How a nanobody's side chains meet one protein surface, mutation by mutation

The target was a VTC domain-containing protein from Cystobacterineae, possibly a single domain of it: MNAPARTSPSPMSTPAPELDHERRFQPSREALENFLRDTRQWTHPRVYDASLPFSFTRTTYFDTEGLDFLGSCRAGRPQRLRLREYAGTVNLACPPVLTGTRYLEMKTSSGQRRTKIRASLSADEAAALLSGRPLPGESAAATLLRQVASSPVKPWVTAWYRRNTYANPDASVRITVDEELLFALPPEQSTAGEPAAPSRLLHRAPATLLEVKWQGDSPPWLEWLLWKLEPFETRGSKFEHGMRARLAGTPSRQ
The starting binder was a nanobody, its residues numbered straight along the chain: EVQLVESGGGLVQPGGSLRLSCAASGRTSNVRFFGWFRQAPGKGRELVASIRTSDGETYYPDSVEGRFTISRDNAKRMVYLQMNSLRAEDTAVYYCAALVRRGPRRSSVYWGQGTQVTVSS

Predicted starting complex, target first:
Amino acid sequence: MNAPARTSPSPMSTPAPELDHERRFQPSREALENFLRDTRQWTHPRVYDASLPFSFTRTTYFDTEGLDFLGSCRAGRPQRLRLREYAGTVNLACPPVLTGTRYLEMKTSSGQRRTKIRASLSADEAAALLSGRPLPGESAAATLLRQVASSPVKPWVTAWYRRNTYANPDASVRITVDEELLFALPPEQSTAGEPAAPSRLLHRAPATLLEVKWQGDSPPWLEWLLWKLEPFETRGSKFEHGMRARLAGTPSRQ
Amino acid sequence: EVQLVESGGGLVQPGGSLRLSCAASGRTSNVRFFGWFRQAPGKGRELVASIRTSDGETYYPDSVEGRFTISRDNAKRMVYLQMNSLRAEDTAVYYCAALVRRGPRRSSVYWGQGTQVTVSS
């Protein structure tokens, strides 16, 4: 199956395969163009709304006051709690607007397994989280928070970026290219249809980020192309980069 | 370390067939993928066939699918490329390649010397 355009950033109609391998790169413009050209016969663009071909992501990262999740990344056992929001526009001259799709996600790595759990959020739930308030009740998001955080969390930093996604027909390989990455203070609200412009800017990152994810053993065509990208491979995450930007604007703590 | 030696190139008419061979020697048990690449003048190397050693899964770009077939004889340490229904645009130097994983994020690729295939009337 060719991966057709979808009207929302939801998983496939069948359960999407678990993408248990990930490599991240900051390629030169030439290396990126060559990679995308060389993958096109196996992958195709995946847009979440064909009427809004330019897709943006607003990702707000949460941590405890003691920075437990940032500490976990520095200790080599990364845990990242985030609110993912999507926005789109018909052309780049128009401000992107929020779609109203919102996920609270915890991404973890352990010696036994790699897990990602997510729960959908309403606008009211997102506003509560973005103001640092707990989620009352028994929603999926409230349950997720109780599972993953032993202390209250608050929003620390928001990453804003334009994302292009490419996937092969069975979605066992996914390529994302993130451009125009910036970090800002968290927003206060998540209202569908409103402009998603970043709030107070902390840092503009100049690099284009390329992520390649796949399920199981790499397909015969992909590994050769990943080999060409090895000089550009990076270890850092948007979370760690964003937290550095946030903490640089705050006086140092002991 | 892996050494690769190609053979079987030559001149063939459009619509003809050729079979390329690649003799692999050295530490071939560590090879994860064998591939055939081609390079036309002024162009980069293009993958035209790949085979995963663990299970024999193959992959071909659209330009050659249905015409080219990669295969292995593990006992003889040989990799083959059967090329059928050849076209003028298949004219290139063909290279056998072996990919060996060196670490979780690092690989080495070993290349043969190349063999010329010319499709011309």
Every structure and every binding outcome I describe was computed, and no measured affinity stands behind any of them.

The first mutant carried Tyr59Asp + Ala97Arg + Arg105Asn. Consequence of the three together: binding was predicted to be far weaker. In the parent, Tyr59 in CDR2 hydrogen-bonded to the target's Trp42 and packed against Trp42, Pro220 and Trp221. In CDR3, Ala97 sat against Trp224, and Arg105 held a salt bridge with Glu233. In the mutant, the whole modelled pose changed. Asp59 now lay against Lys228, Arg97 paired with Glu230, and Asn105 hydrogen-bonded to Trp214 and to the backbone of Gly216 and Ser218. So there were new polar contacts, but they probably did not repay the lost aromatic packing and the lost Glu233 salt bridge. The three mutations came together, so no one of them can be blamed. The parent stayed as it was.

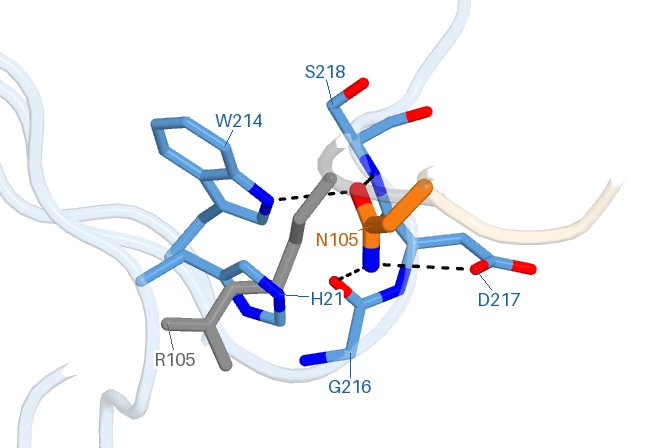
Close-up of Arg105Asn, with the old binder laid onto the new pose: old side chain gray, new one orange, and target residues His21, Trp214, Gly216, Asp217 and Ser218 blue. Only one of the repeated predictions is pictured each time, with dashes for its possible hydrogen bonds; the text goes by what most predictions agree on, which may be fewer bonds.

Next came Ser107Leu, in CDR3. This variant probably bound the target worse. The parent's Ser107 made two kinds of hydrogen bond to Glu230, one from its backbone and one from its side chain. Leu107 kept the backbone bond and packed against Trp227, but a leucine side chain cannot hydrogen-bond. Around it, the binder's Arg32 picked up a salt bridge with Glu223, while Arg105 lost a backbone hydrogen bond to Arg23. My reading is that a greasy side chain was a poor trade next to an acid, even with a tryptophan close by. The parent was kept.

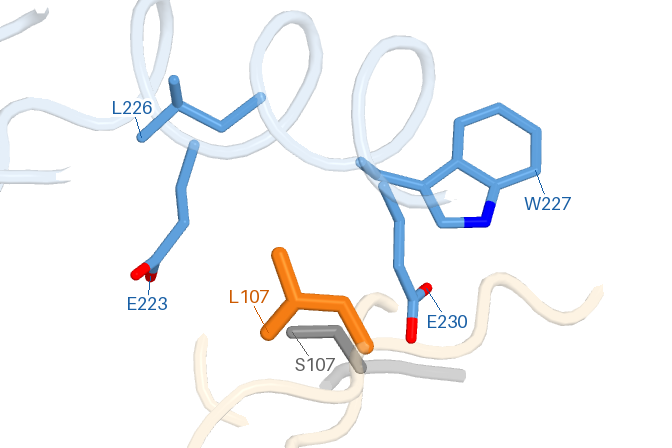
Close-up of Ser107Leu, with target residues Glu223, Leu226, Trp227 and Glu230.

The next mutant combined Phe33Asn + Phe34Met + Val109Ala. Next to the parent, it was predicted to bind the target worse. Phe33, in CDR1, had packed against Pro219, Pro220, Glu223 and Trp224. Asn33 hydrogen-bonded to the backbone of Pro220 and to Trp224, but packed only on Trp224. Position 34, also in CDR1, made just a light contact with Trp224 before and after. In CDR3, Ala109 kept Trp227 and lost Trp224. Ser50 also lost its contacts with Pro220. The likely common thread is less nonpolar surface against a patch rich in proline and tryptophan, though the mutations cannot be separated. The parent did not change.

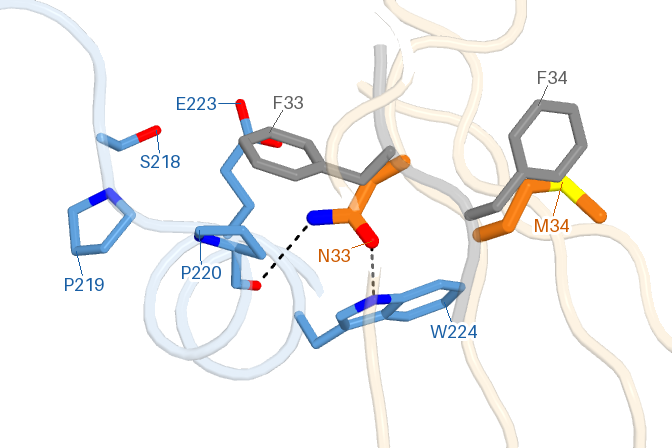
Close-up of Phe33Asn and Phe34Met, with target residues Ser218, Pro219, Pro220, Glu223 and Trp224.

Then came Phe33Trp + Tyr59Leu + Val109Met. Here's the takeaway for the trio: predicted binding improved. Trp33 packed on Pro220 and Trp224 and added a hydrogen bond to Glu223, though it gave up Pro219. Leu59 lost the tyrosine's hydrogen bond to Trp42 and its packing on Pro220, but still covered Trp42 and Trp221. Met109 kept both Trp224 and Trp227. Nearby, Arg32 now reached Glu223 as well as Asp217. A plausible reason is that tryptophan offers both a broad aromatic face and a polar group, which suits a site where nonpolar residues sit beside an acid. Still, the credit belongs to the trio. All three mutations were carried forward, and this became the new parent.

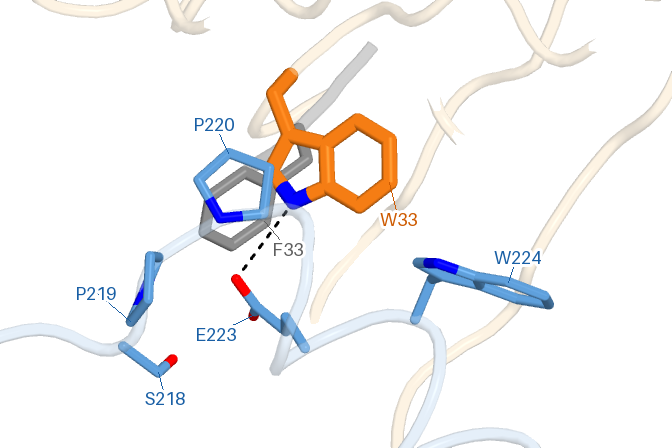
Close-up of Phe33Trp, with target residues Ser218, Pro219, Pro220, Glu223 and Trp224.

On that parent, the next mutant carried Arg32Phe + Leu59Tyr + Ser108Ala. Owing to these mutations, the predicted complex weakened badly. Arg32, in CDR1, had bridged both Asp217 and Glu223 and hydrogen-bonded to the backbone of Ser218. Phe32 merely packed against Glu223. Tyr59 regained Pro220 while keeping Trp42 and Trp221, and position 108, in CDR3, grazed Trp227 either way. The loss of positive charge between two acids is the most obvious suspect, but this mutant alone cannot prove it. The parent stood.

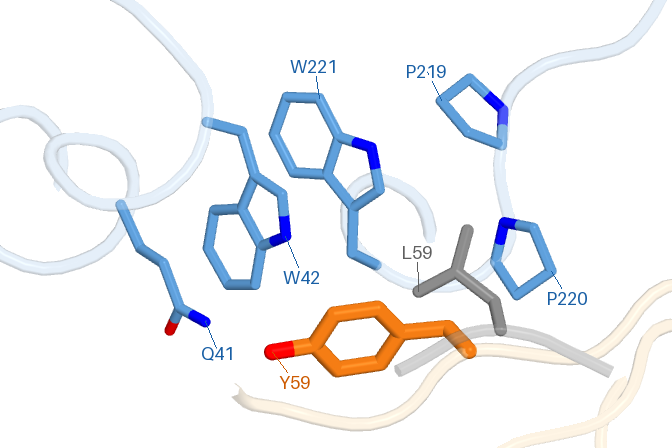
Close-up of Leu59Tyr, with target residues Gln41, Trp42, Pro219, Pro220 and Trp221.

Arg32Thr + Leu59Ile + Ser107Thr followed. Binding to the target after these changes: greatly reduced, by prediction. Thr32 made no lasting contact with the target, so both salt bridges were gone. Ile59 held Trp42 and gained Pro220 but let go of Trp221. Ser107's backbone had hydrogen-bonded to Trp227 and Glu230, and Thr107 only brushed Glu230. Trp33 also lost its packing on Trp224. Again, an uncharged residue at 32 probably hurt, with the other two changes muddying the picture. The parent was retained.

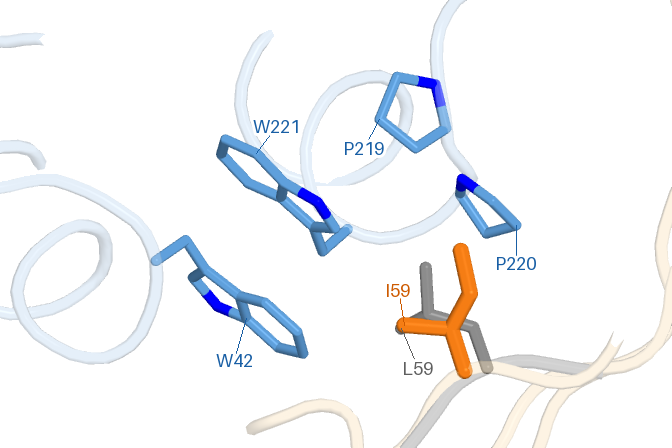
Close-up of Leu59Ile, with target residues Trp42, Pro219, Pro220 and Trp221.

Next was Ser108Arg, on its own. Consequence of this mutation: predicted binding was far weaker. Yet Ser108 had only skimmed Trp227, and so did Arg108. Elsewhere, Arg32 lost its packing on Glu223, and the backbone of Ser107 lost its hydrogen bond to Trp227. Those are modest changes for so large a drop, and the contacts don't really explain it. A long, charged side chain may simply fit badly there. The parent remained in place.

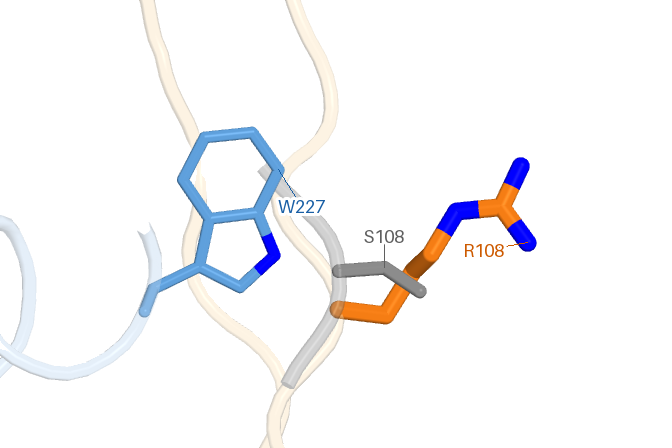
Close-up of Ser108Arg, with target residue Trp227.

Arg32Tyr, also a single mutation, came next. The variant probably bound the target far worse. Tyr32 kept the hydrogen bond to the backbone of Ser218, but the salt bridges to Asp217 and Glu223 disappeared. Trp33 lost its hydrogen bond to Glu223, and Arg105 lost its packing on Glu233. Here position 32 was changed alone, so the inference is firmer: tyrosine can hydrogen-bond, but it cannot supply the positive charge those two acids seem to call for. The parent kept its arginine.

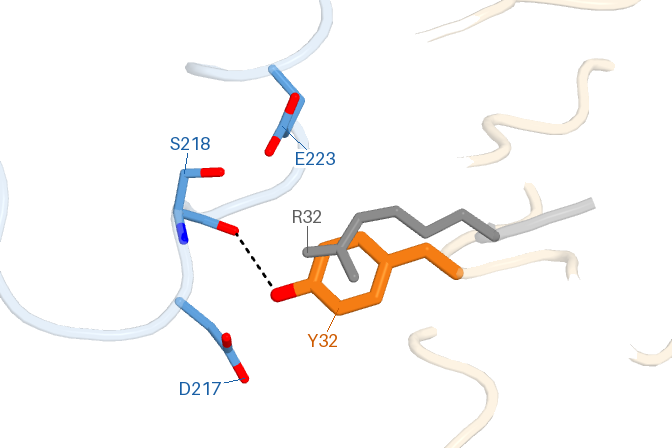
Close-up of Arg32Tyr, with target residues Asp217, Ser218 and Glu223.

We then moved to CDR3 with Leu99Tyr. Next to the parent, this mutant was predicted to bind the target better. The direct contact looked much the same, since both Leu99 and Tyr99 packed against Glu223. The differences were nearby: Arg52 gained a salt bridge with Asp217, and the side chain of Ser107 gained a hydrogen bond to Glu230, while its backbone lost one to Trp227. Perhaps a partly polar aromatic ring is more at home beside an acid than a purely aliphatic chain. Leu99Tyr was carried forward, joining the earlier three mutations in a new parent.

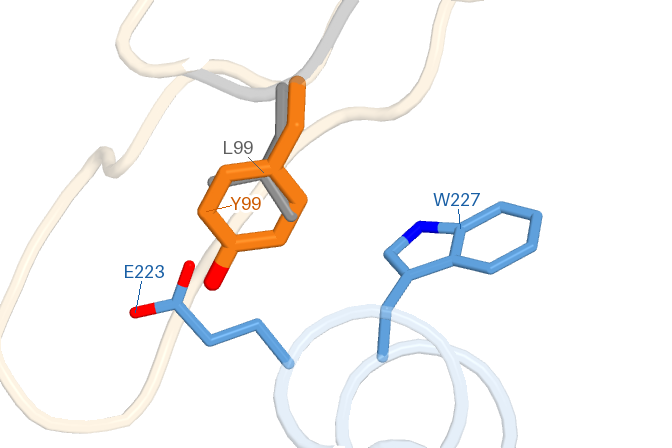
Close-up of Leu99Tyr, with target residues Glu223 and Trp227.

The next mutant had Leu59Val + Arg105Lys + Ser107Asn. Here's the takeaway: predicted binding deteriorated sharply. Val59 packed only on Trp42, losing Trp221. Arg105 had paired with Glu233, packed on Glu233 and Arg235, and hydrogen-bonded through its backbone to Arg23. Lys105 just grazed Glu230. Asn107 still hydrogen-bonded to Glu230 through its side chain. So lysine kept the positive charge without keeping the salt bridge, which suggests that charge alone was not enough at 105. Shorter Val59 may have contributed too. The parent was unchanged.

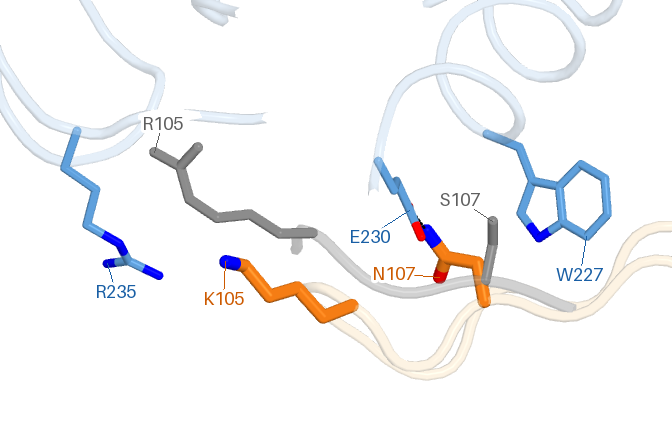
Close-up of Arg105Lys and Ser107Asn, with the old binder laid onto the new pose and target residues Trp227, Glu230 and Arg235.

After that came Ser50Trp + Pro104Thr + Arg105Gly. Owing to this combination, the modelled complex became far weaker. Trp50, in CDR2, still packed on Pro220, as Ser50 had. Pro104, in CDR3, had lightly touched Arg23, and Thr104 held nothing steadily. Gly105 has no side chain to reach Glu233, so that salt bridge vanished. Neighboring Arg106 found Glu230 instead, but Arg52 lost Asp217. The missing arginine at 105 is a likely part of the problem, though not an isolated one. The parent held its place.

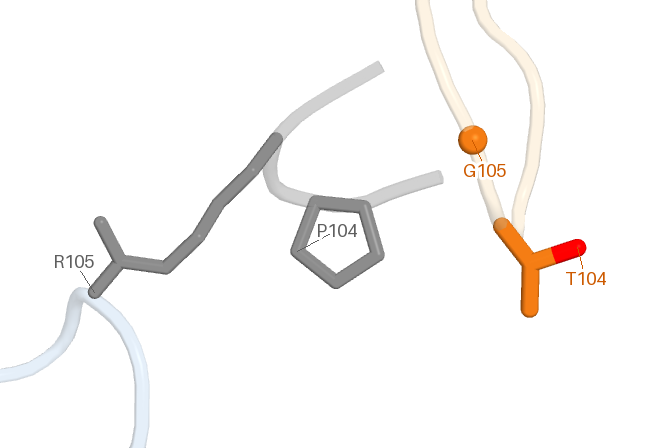
Close-up of Arg105Gly and Pro104Thr, with the old binder laid onto the new pose; no target residue is close enough to be drawn.

Arg52Tyr + Tyr99Leu + Pro104Ser was next. Binding to the target after these mutations: reduced, according to the prediction. Arg52, in CDR2, had a salt bridge with Asp217. Tyr52 replaced it with a hydrogen bond to the backbone of Ser218 and packing on Pro220. Leu99 still lay against Glu223, while Ser104 traded a faint touch on Arg23 for one on Gln112. The side chain of Ser107 also lost its hydrogen bond to Glu230. Losing a charge pair and undoing Leu99Tyr could both have contributed. The parent carried on.

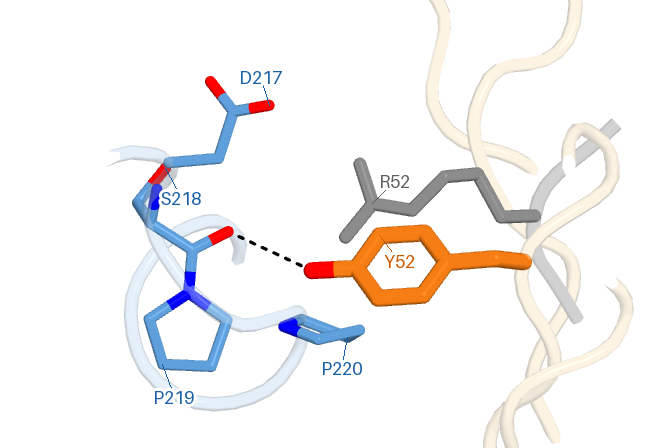
Close-up of Arg52Tyr, with target residues Asp217, Ser218, Pro219 and Pro220.

Tyr99Met then tested position 99 alone. Consequence of the mutation: predicted binding was weaker. Met99 packed on Glu223 just as Tyr99 had, but Ser107's side chain again lost its hydrogen bond to Glu230. Like leucine, methionine is flexible and nonpolar, and it probably lacks what the tyrosine ring offers beside an acid. The parent kept Tyr99.

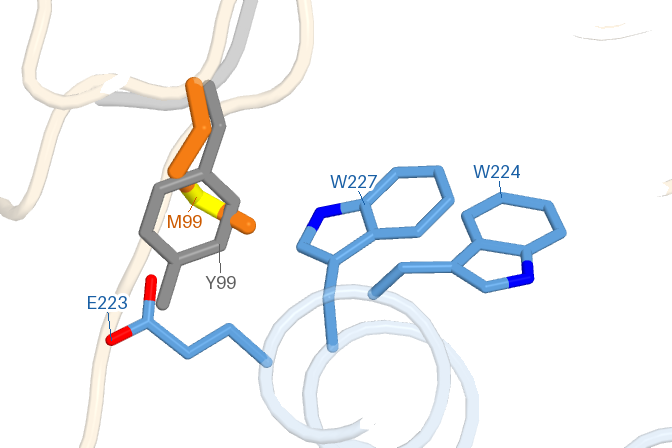
Close-up of Tyr99Met, with target residues Glu223, Trp224 and Trp227.

Next we had Ser50Glu + Pro104Gly + Ser107Lys. This variant probably bound the target far worse. In the parent, Ser50 packed on Pro220, Pro104 brushed Arg23, and Ser107 hydrogen-bonded to Glu230. For the mutant, the model settled on no trustworthy placement, so there are no new contacts to interpret. An acid at position 50, facing nonpolar Pro220 on an acid-rich surface, seems a poor match, but the three effects cannot be untangled. The parent was kept.

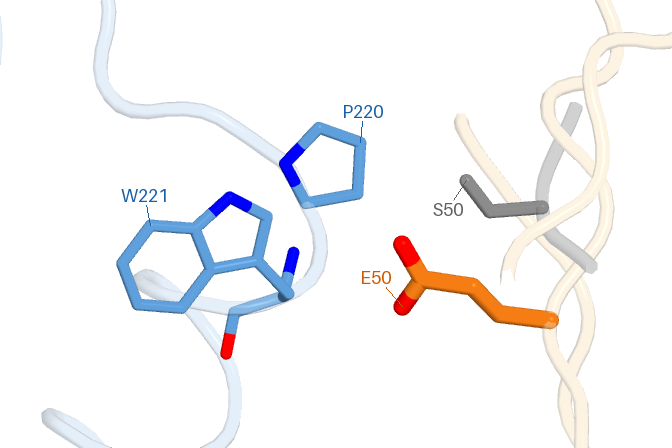
Close-up of Ser50Glu, with target residues Pro220 and Trp221.

Ser50Asp + Leu59Ala + Tyr99His came after it. Next to the parent, this mutant was predicted to bind the target far worse. Once more the modelled pose was too uncertain to read contacts from. What was at stake was Ser50 on Pro220, Leu59 on Trp42 and Trp221, and Tyr99 on Glu223. Alanine offers much less nonpolar surface than leucine, and that, along with another acid at 50, may have cost binding. The parent was unaltered.

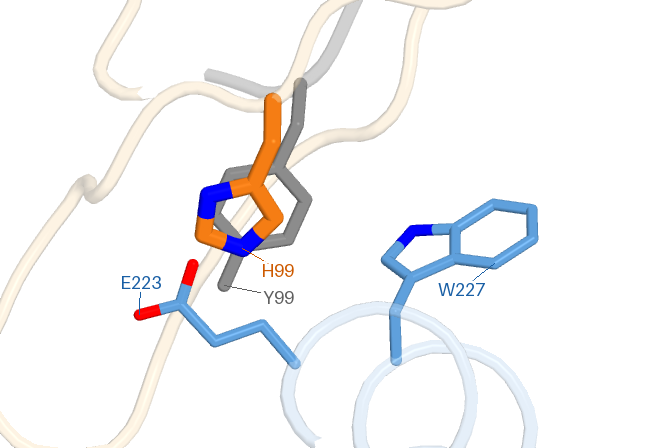
Close-up of Tyr99His, with target residues Glu223 and Trp227.

Then Ser50Thr, by itself. Here's the takeaway: predicted binding held about steady. Thr50 packed on Pro220 just as Ser50 did. Pro104 gained a backbone hydrogen bond to Gln112, and Glu46, in the framework, lost one to Gln41. Threonine is only slightly larger than serine and still polar, which probably explains the tolerance. With no clear gain, the mutation was not carried forward.

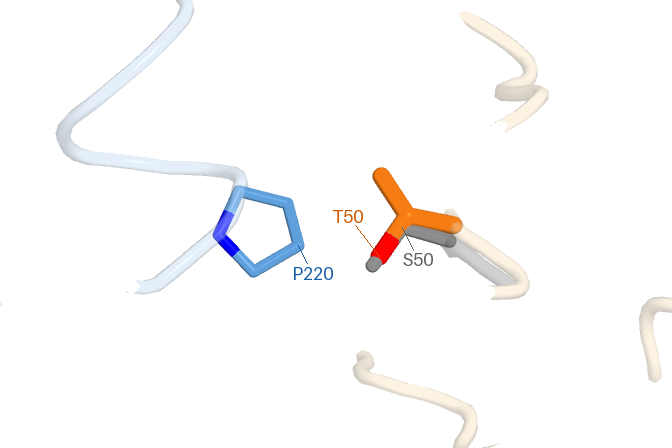
Close-up of Ser50Thr, with target residue Pro220.

That was the last mutant, so the overall best was the parent that came out of Leu99Tyr. It differs from the start by Phe33Trp, Tyr59Leu, Leu99Tyr and Val109Met, and its predicted binding was far better than the starting design's, with a confidently modelled interface.
The best design: EVQLVESGGGLVQPGGSLRLSCAASGRTSNVRWFGWFRQAPGKGRELVASIRTSDGETLYPDSVEGRFTISRDNAKRMVYLQMNSLRAEDTAVYYCAAYVRRGPRRSSMYWGQGTQVTVSS

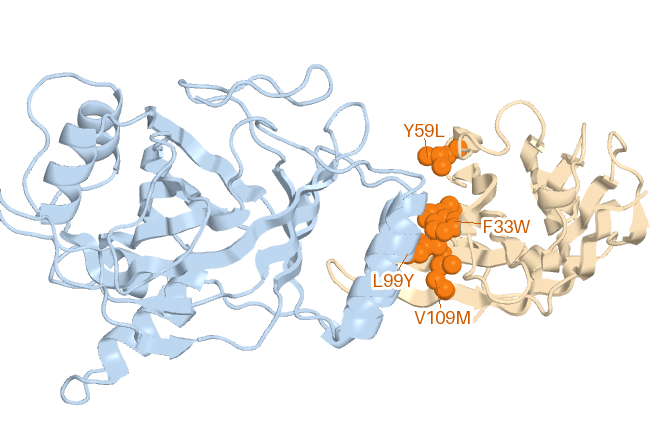
The whole final complex, target pale blue and binder pale orange, with the side chains that differ from the start shown as orange spheres.

So what does this target want from a binder? It presents a nonpolar patch, made of Trp42, Pro220, Trp221, Trp224 and Trp227, surrounded by the acids Asp217, Glu223, Glu230 and Glu233. The predictions favor matching both features.

For the acids, they favor arginine at 32, and this is the clearest lesson: tyrosine alone was far worse, and phenylalanine and threonine appeared only in mutants that fared far worse. Arginine also looks best at 105, where asparagine, lysine and glycine all failed in company, and probably at 52. Serine suits 107, next to Glu230. Leucine there was worse on its own, and nothing tried in its place helped.

For the nonpolar patch, they favor a large aromatic at 33, leucine at 59 and methionine at 109, although these three won together and were never ranked separately. At 99, beside Glu223, tyrosine beat both leucine and methionine in single swaps.

Finally, some things to avoid. Keep 50 small, as serine or threonine; acids there appeared only in failed combinations. Keep arginine out of 108, even though the contacts don't say why. And be wary of giving up an arginine that pairs with an acid for a side chain that merely packs or hydrogen-bonds, because in these predictions that exchange never paid.